# A minibinder for a glutamyl-tRNA reductase dimerisation domain

The surface this binder covered was mostly helical, a stretch of nonpolar and aromatic side chains bordered by charged ones. It belonged to an Actinomycetes protein containing a glutamyl-tRNA reductase dimerisation domain. The structures and binding outcomes described here were all computed, not measured.

Target sequence: MAAFGAAQRAAHVAPTVVALRTMAADVVAGEIARLDGRLPDLDEKQRAEIAQTVRRVVDKLLHAPTVRVKQLASEPGGAGYADALRELFDLDPQTVAAVSRADLNDPNRGRS

Starting binder sequence: MSIEAIILAEKIRSQRSRLRRGERWYYNGDLSEDQAAFVRILITLYRLYIERLEERLAEVLAAE

Predicted starting complex, target first:
Amino acid sequence: MAAFGAAQRAAHVAPTVVALRTMAADVVAGEIARLDGRLPDLDEKQRAEIAQTVRRVVDKLLHAPTVRVKQLASEPGGAGYADALRELFDLDPQTVAAVSRADLNDPNRGRS
Amino acid sequence: MSIEAIILAEKIRSQRSRLRRGERWYYNGDLSEDQAAFVRILITLYRLYIERLEERLAEVLAAE
């Protein structure tokens, strides 16, 4: 019987956190595309600055929920909750390990 | 319909099915208040994400 540390807990919720961040990033991209249609005269720099700002806001809002879900998964009985989250809300079977190394260290990293 | 449109349509159907299961779990599950709060965030983002996929599909179809 082994009590596992951060690696086991990360494996339980990592796909869910990836899905959350992926959905949020895609929603942001869609909103920026709508902005392009309404303000077609934005140059590339202006558009990039706006997109970055929106991503930062989203990352800040998602930070506390991300911390909380990791805590919930680490509590006694939390593995079943984490498994259900993964089963029900998994968007894409991307390689979680590769994404986990990059995204878990800096959750506010955005892309455009 | 192009291959890209077919892939998007199938992804939308799959994601809608997962959302419905997640919603049933949320309403019928024995989740604590904190557990349910996180699930609500996921459900909200899932709905927005599916809306974005539908927009992408419409764009692909319009380009055909």

The 64-residue binder made most of its contacts through its second helix, which ran from the target's Arg68 and Leu72, past Leu20 and Phe89, to Asp26. From the binder's first helix, Trp25 rested against the target helix bearing Tyr81 and Leu85. Each step altered the working design, meaning the best binder so far, and was compared with it.

1. The first step put methionine in place of Ile41, a second-helix residue that touched the target's Pro65. Against the target, this made for a worse predicted binder, and isoleucine stayed. Methionine reached target Leu20 as well as Pro65, but the binder's Arg52 slipped off target Asp26. Ordering a more flexible side chain may have cost more than its reach returned.

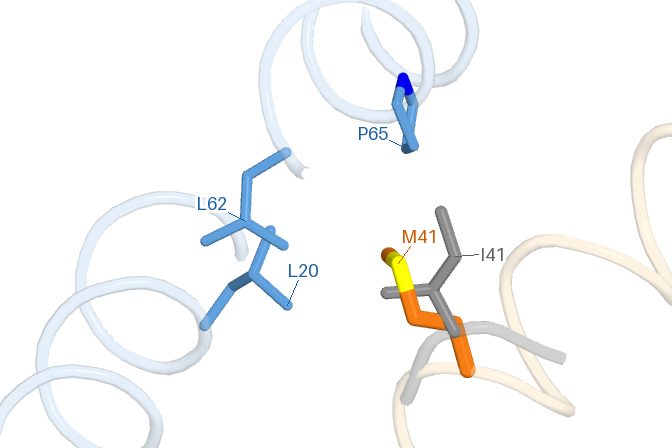
Methionine (orange) in place of Ile41 (gray), with target Leu20, Leu62 and Pro65 in blue. Only one of the repeated predictions is pictured each time, with dashes for its possible hydrogen bonds; the text follows the consensus of the predictions, so the two can differ.

2. Aspartate went in place of Gln35, and tyrosine in place of Arg56, toward opposite ends of the second helix. Gln35 had touched target Leu72 and Tyr81, with a backbone hydrogen bond to the latter, while Arg56 had formed a salt bridge with target Asp26. The prediction was a much worse binder, and the pair was dropped. No reliable bound structure emerged, though putting a charge beside nonpolar residues and removing a salt bridge were both plausible costs.

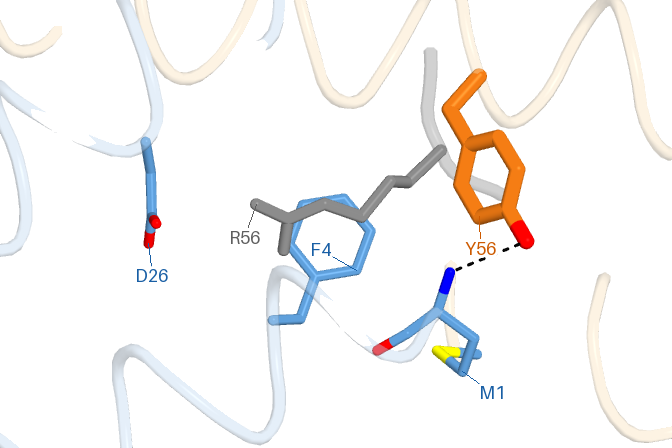
Tyrosine in place of Arg56, with target Met1, Phe4 and Asp26.

3. This step put tryptophan in place of Gln35 and glutamine in place of Arg52, which lay against target Asp26 and Gly30. Taking on both brought a predicted loss of binding, so neither was kept. Tryptophan added target Val69, Gly78 and Leu85, and glutamine hydrogen-bonded to target Glu31 and the Val27 backbone. However, the binder shifted, and its Trp25 and Val39 left target Phe89, perhaps outweighing those gains.

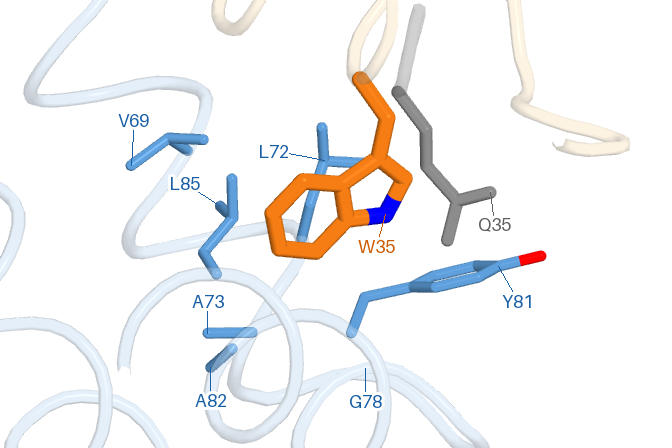
Tryptophan in place of Gln35, with target Val69, Leu72, Gly78, Tyr81 and Leu85.

4. Tryptophan in place of Gln35 was next paired with methionine in place of Phe38, whose ring sat among target Thr16, Leu20, Pro65, Val69 and Leu85. Carrying both, the binder was expected to attach far less firmly, and it was set aside. Its position on the target was uncertain, leaving no contacts to explain the drop.

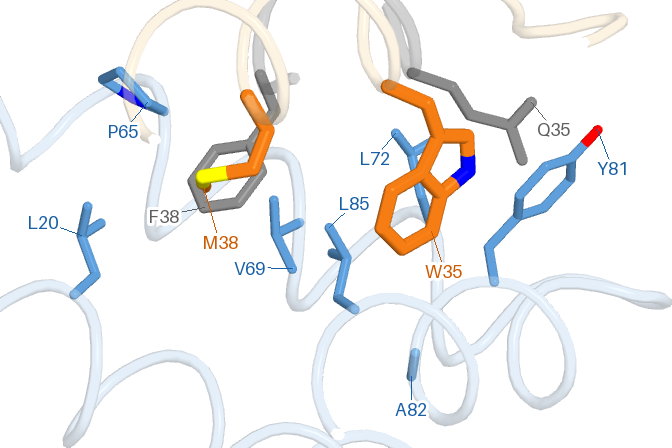
Methionine in place of Phe38 and tryptophan in place of Gln35, with target Leu20, Pro65, Val69 and Tyr81.

5. Midway along the second helix came methionine in place of Ile43 and phenylalanine in place of Leu45. Ile43 had touched target Phe89, and Leu45 target Leu20, Met23 and Ala24. The pair made for a better predicted binder, which became the working design. Both residues kept those partners, and the ring also reached target Leu62. Nearby, binder Ile41 gained target Leu20 while binder Phe38 lost target Thr16. Fuller nonpolar packing may have helped, but neither change could be credited alone.

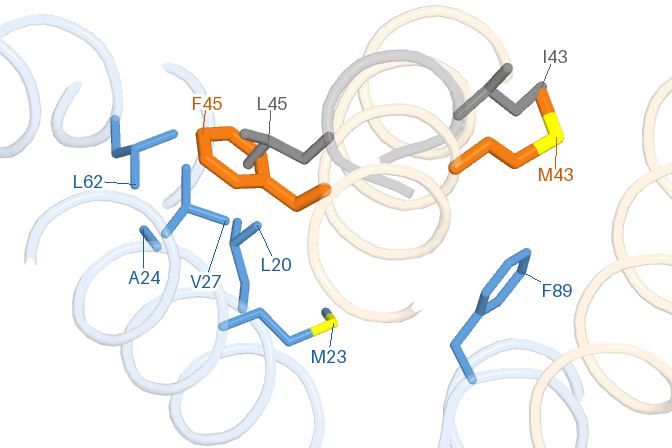
Phenylalanine in place of Leu45 and methionine in place of Ile43, with target Leu20, Met23, Leu62 and Phe89.

6. The first helix received aspartate in place of Gln15 and lysine in place of Arg18. Both old residues had only grazed the target around its Asp90 loop. The computed verdict was a better binder, and both changes were carried forward. Asp15 had no lasting contact, while Lys18 hydrogen-bonded to the backbone of target Asp90. A lysine suited that acidic neighbourhood, although its share of the gain was unclear.

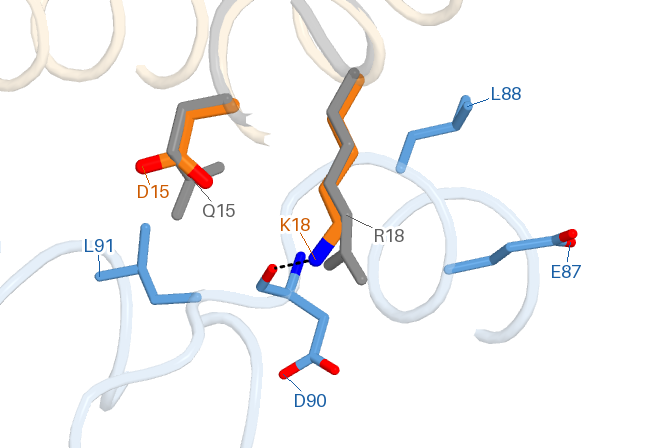
Lysine in place of Arg18 and aspartate in place of Gln15, with target Glu87, Leu88, Asp90 and Leu91.

7. Valine went in place of Phe38, and leucine in place of Tyr46, which had leaned on target Met23, Phe89 and Leu91. The modelled result was a loss of binding, so the working design stood. Val38 touched target Arg68 and Val69 but gave up Leu20, Pro65 and Leu85, and Leu46 no longer reached target Leu91. The smaller side chains probably left nonpolar surface uncovered.

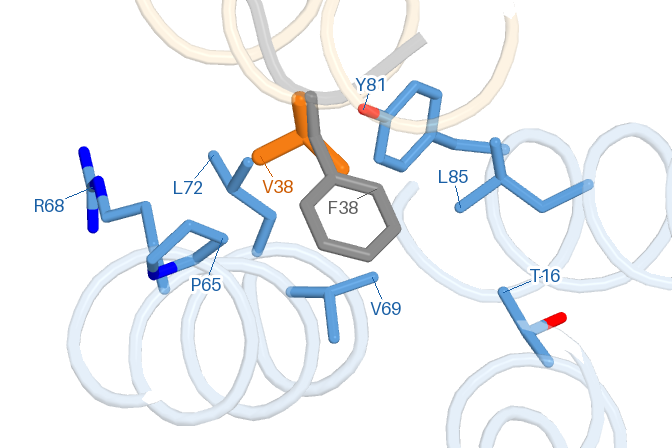
Valine in place of Phe38, with target Pro65, Arg68, Val69 and Leu85.

8. This step combined tyrosine in place of Gln35, beside target Leu72 and Tyr81, with valine in place of Tyr46. The binder was predicted to hold much less firmly, and both changes were discarded. Tyr35 added target Val69 and Leu85 but lost the backbone hydrogen bond to Tyr81, while Val46 touched only target Met23. The missing bond and valine's modest helix-forming tendency may both have mattered.

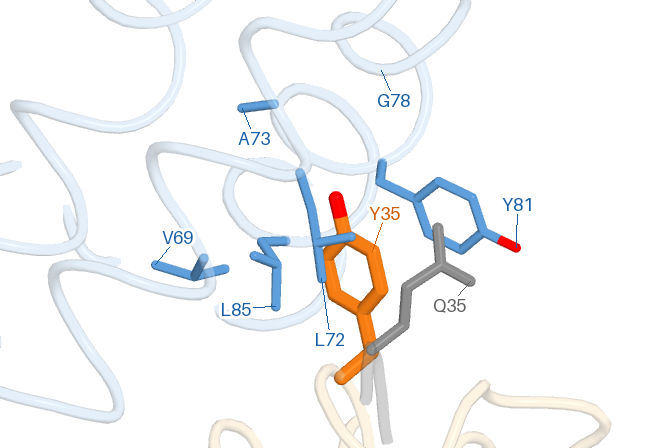
Tyrosine in place of Gln35, with target Val69, Leu72, Tyr81 and Leu85.

9. Valine in place of Gln35 came with methionine in place of Tyr49, whose ring had covered target Met23, Asp26 and Leu91. Together they made for a far worse predicted binder and were not kept. The complex could not be modelled reliably, so the cause remained open.

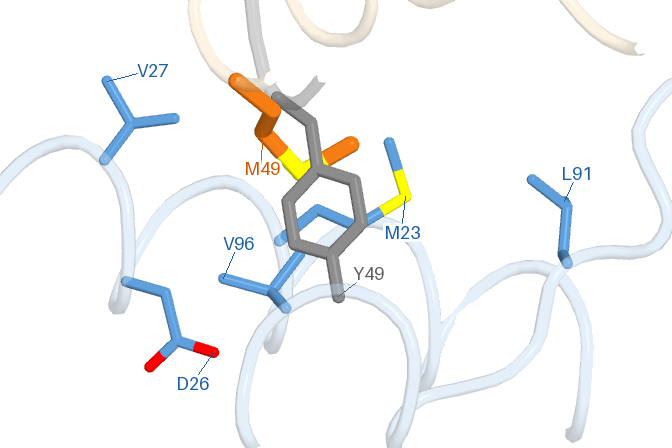
Methionine in place of Tyr49, with target Met23, Asp26, Val27 and Leu91.

10. Asparagine went in place of both Gln35 and Phe45, the latter nestled against target Leu20, Met23, Ala24 and Leu62. The calculation pointed to a much worse binder, which went no further. There was no trustworthy arrangement to inspect, but a small polar amide seemed a poor match for the oily patch under Phe45.

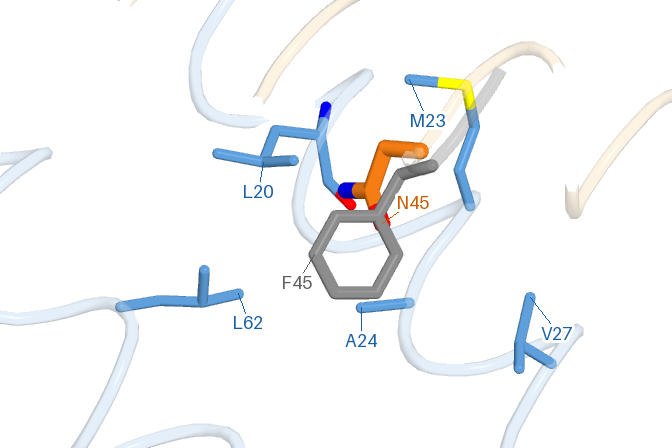
Asparagine in place of Phe45, laid onto the earlier design's pose, with target Leu20, Met23, Ala24 and Leu62.

11. Next came arginine in place of Lys18, which had bonded to the backbone of target Asp90, and leucine in place of Phe38. Adopting them meant a large predicted loss of binding, so the working design stayed. The variant found no dependable position. Arginine had been compatible with a bound structure in the starting design, which cast some suspicion on the loss of the ring.

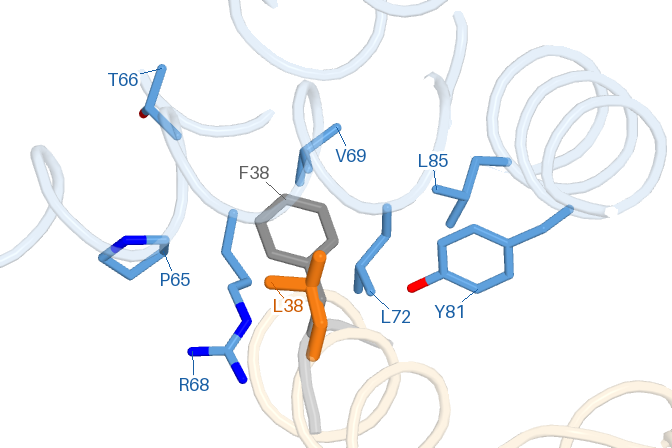
Leucine in place of Phe38, with target Pro65, Val69, Tyr81 and Leu85.

12. A single change put serine in place of Tyr46, the neighbour of target Met23, Phe89 and Leu91. Carrying it, the binder was expected to attach more firmly, and it became the working design. Serine merely brushed target Met23 and Phe89. Elsewhere, binder Arg21 gained a salt bridge with target Glu87, while binder Arg56 lost its bridge to target Asp26. The contacts did not clearly explain the gain, though a very small side chain may have let the helices settle differently.

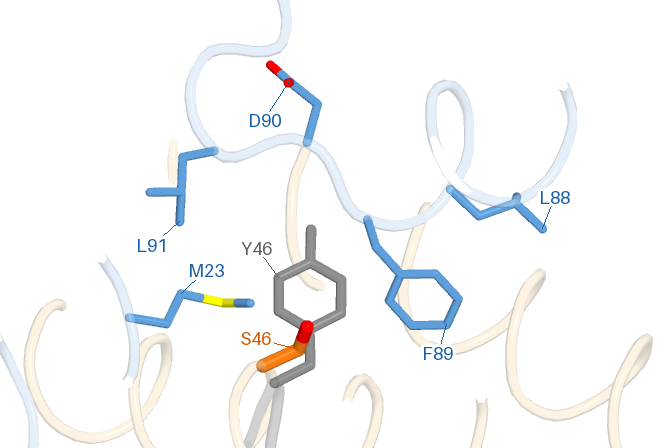
Serine in place of Tyr46, with target Met23, Phe89 and Leu91.

13. This step put phenylalanine in place of Gln35 and leucine in place of Phe38, one helical turn apart over target Leu72, Tyr81, Val69 and Leu85. They made for a much worse computed binder and were dropped. No convincing complex was predicted, as in the other pairing that included Leu38, so contacts offered no explanation.

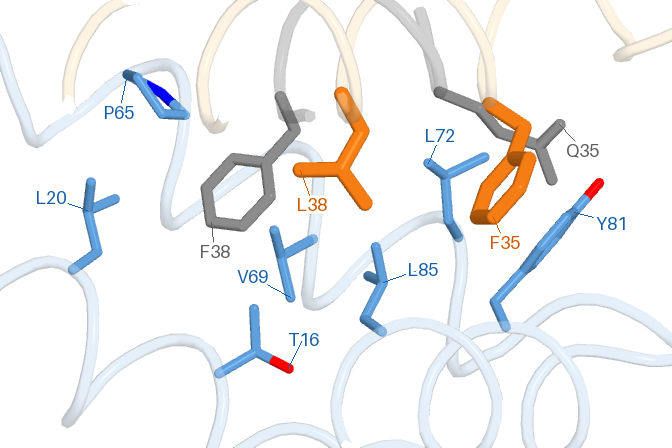
Leucine in place of Phe38 and phenylalanine in place of Gln35, with target Pro65, Val69, Leu72 and Tyr81.

14. Glutamate went in place of Ile3, which sat early in the first helix with no persistent target contact. By prediction this was probably a neutral change, and isoleucine remained. Glutamate found no steady partner either, consistent with a position outside the interface.

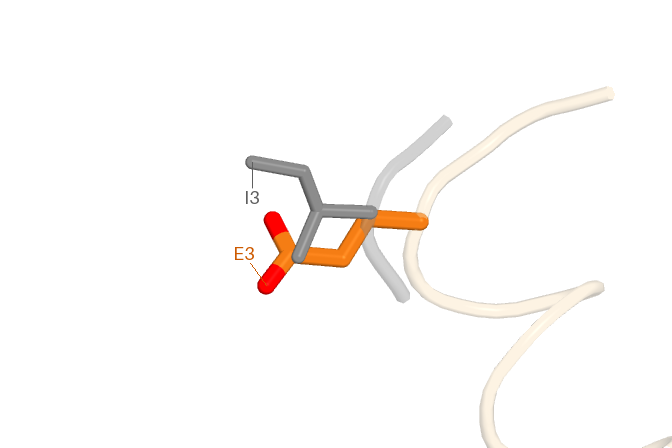
Glutamate in place of Ile3, with no target residue near enough to draw.

15. Isoleucine went in place of Lys18, which by now only skimmed target Glu87, Leu88 and Asp90. The result was a predicted loss of binding, and lysine stayed. Isoleucine packed against target Phe89, Asp90 and Leu91, and the binder's Ile7, Lys11 and Trp25 also gained contacts. Covering an acidic loop with a nonpolar group while removing a positive charge may have cost more than those contacts supplied.

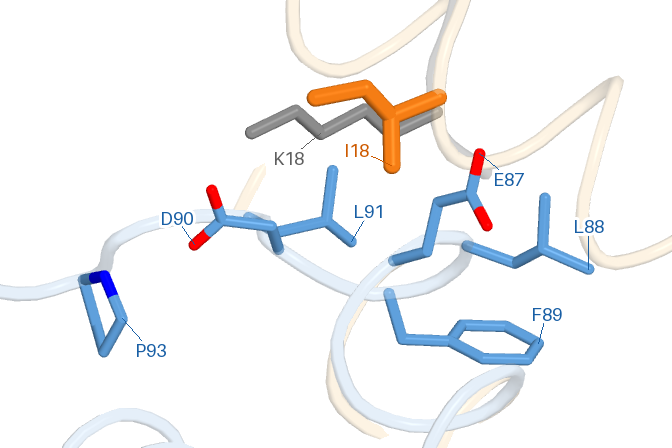
Isoleucine in place of Lys18, with target Glu87, Phe89, Asp90 and Leu91.

16. The second helix received histidine in place of Val39, which rested on target Phe89. With it, the binder was expected to attach far less firmly, so valine was retained. Histidine still touched that ring, but binder Gln35 lost target Leu72, while binder Ile7 gained target Val99. The larger, more polar side chain probably fitted this nonpolar spot poorly.

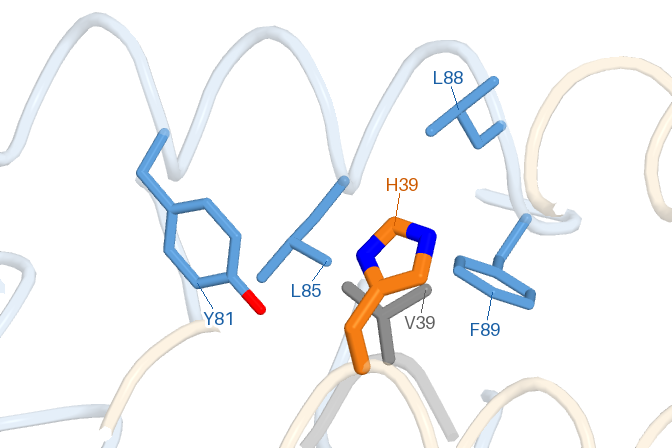
Histidine in place of Val39, with target Tyr81, Leu85, Leu88 and Phe89.

17. Isoleucine in place of Lys18 was combined with leucine in place of Arg21, which had formed a salt bridge with target Glu87 and touched Leu88. The pair made for a far worse predicted binder and was rejected. Its placement was unresolved, but removing two positive charges beside the target's acidic edge was a plausible cause.

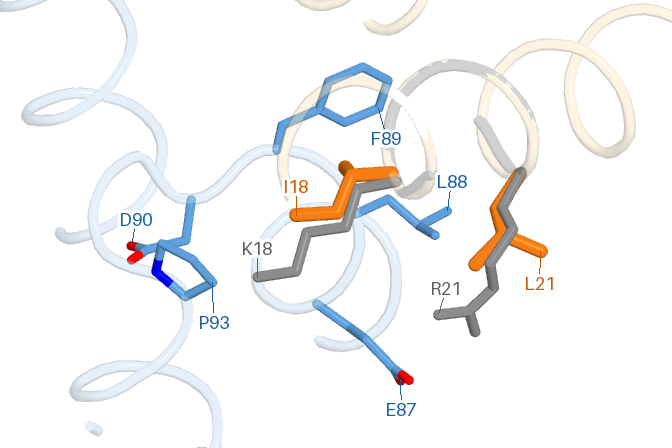
Isoleucine in place of Lys18 and leucine in place of Arg21, laid onto the earlier design's pose, with target Glu87, Leu88 and Asp90.

18. Methionine went in place of Phe45, then on target Leu20, Met23 and Ala24, and isoleucine in place of Tyr49, then on target Met23 and Asp26. The forecast was a much worse binder, and both rings stayed. The new residues kept those partners and added target Val27, with methionine also reaching Leu62. Yet binder Ile41 and Leu42 lost packing, and binder Arg52 lost its hydrogen bond to the target's Asp26 backbone. One or both rings may have helped seat the whole helix.

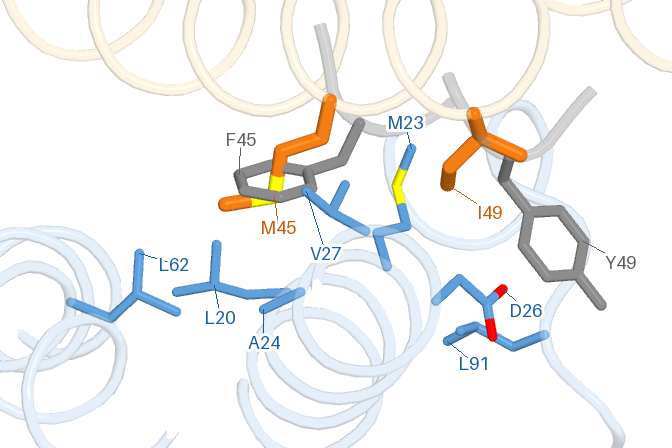
Methionine in place of Phe45 and isoleucine in place of Tyr49, with target Leu20, Met23, Asp26 and Val27.

19. This step put histidine in place of Gln35 and glutamine in place of Ser46, which lay lightly against target Met23 and Phe89. Taking them on led to a computed loss of binding, and neither was kept. His35 preserved the old contacts, while Gln46 touched target Phe89 and hydrogen-bonded to the Leu88 backbone. Binder Phe45 regained target Leu62, but the binder's loop residue Leu31 left target Tyr81. These mixed shifts gave no clear reason for the loss.

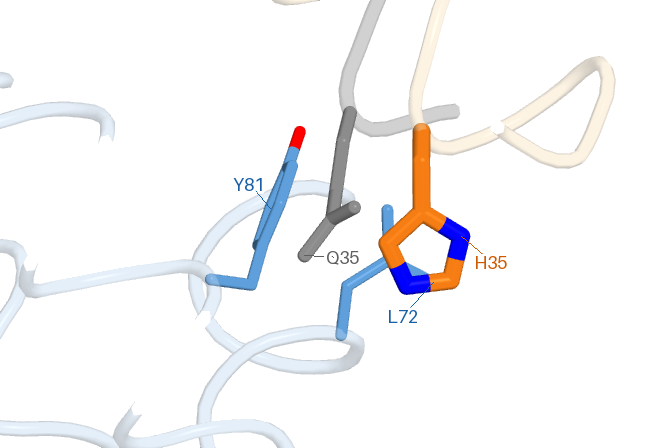
Histidine in place of Gln35, with target Leu72 and Tyr81.

The best design overall came from step 12 and was predicted to bind far better than the start. It carried aspartate in place of Gln15, lysine in place of Arg18, methionine in place of Ile43, phenylalanine in place of Leu45 and serine in place of Tyr46.

Final binder sequence: MSIEAIILAEKIRSDRSKLRRGERWYYNGDLSEDQAAFVRILMTFSRLYIERLEERLAEVLAAE

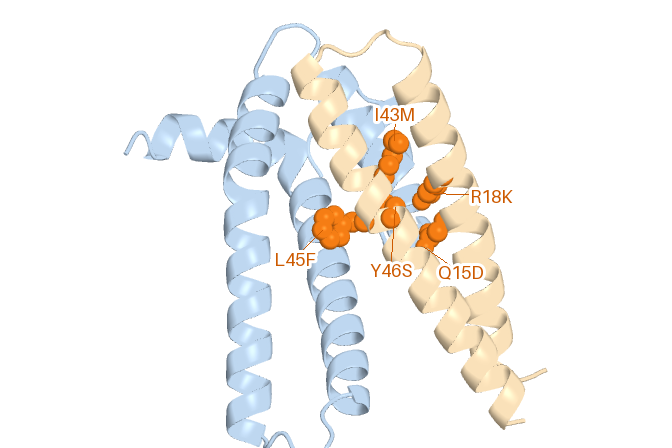
The final complex, with the target pale blue, the binder pale orange and side chains that differ from the start as orange spheres.

Against this target, the predictions favored a nonpolar face on the binder's second helix. That meant aromatic rings at 38, 45 and 49, aliphatic residues at 39, 41 and 42, and methionine at 43, supported by Trp25 from the first helix. They also favored glutamine at 35, beside target Tyr81, and a small serine over tyrosine at 46. Positions 35, 38, 43, 45 and 49 were only changed in pairs, so their individual preferences remained inferences.

Around that face, the predictions favored positive binder residues near the target's acids: Lys18 by Asp90, Arg21 by Glu87 and Arg52 by Asp26. They disfavored variants that made the charged edge nonpolar, put polar groups at binder positions 39 or 45, or gave up the Phe38 ring. Extra contacts alone were a poor guide, especially when neighbouring residues lost theirs.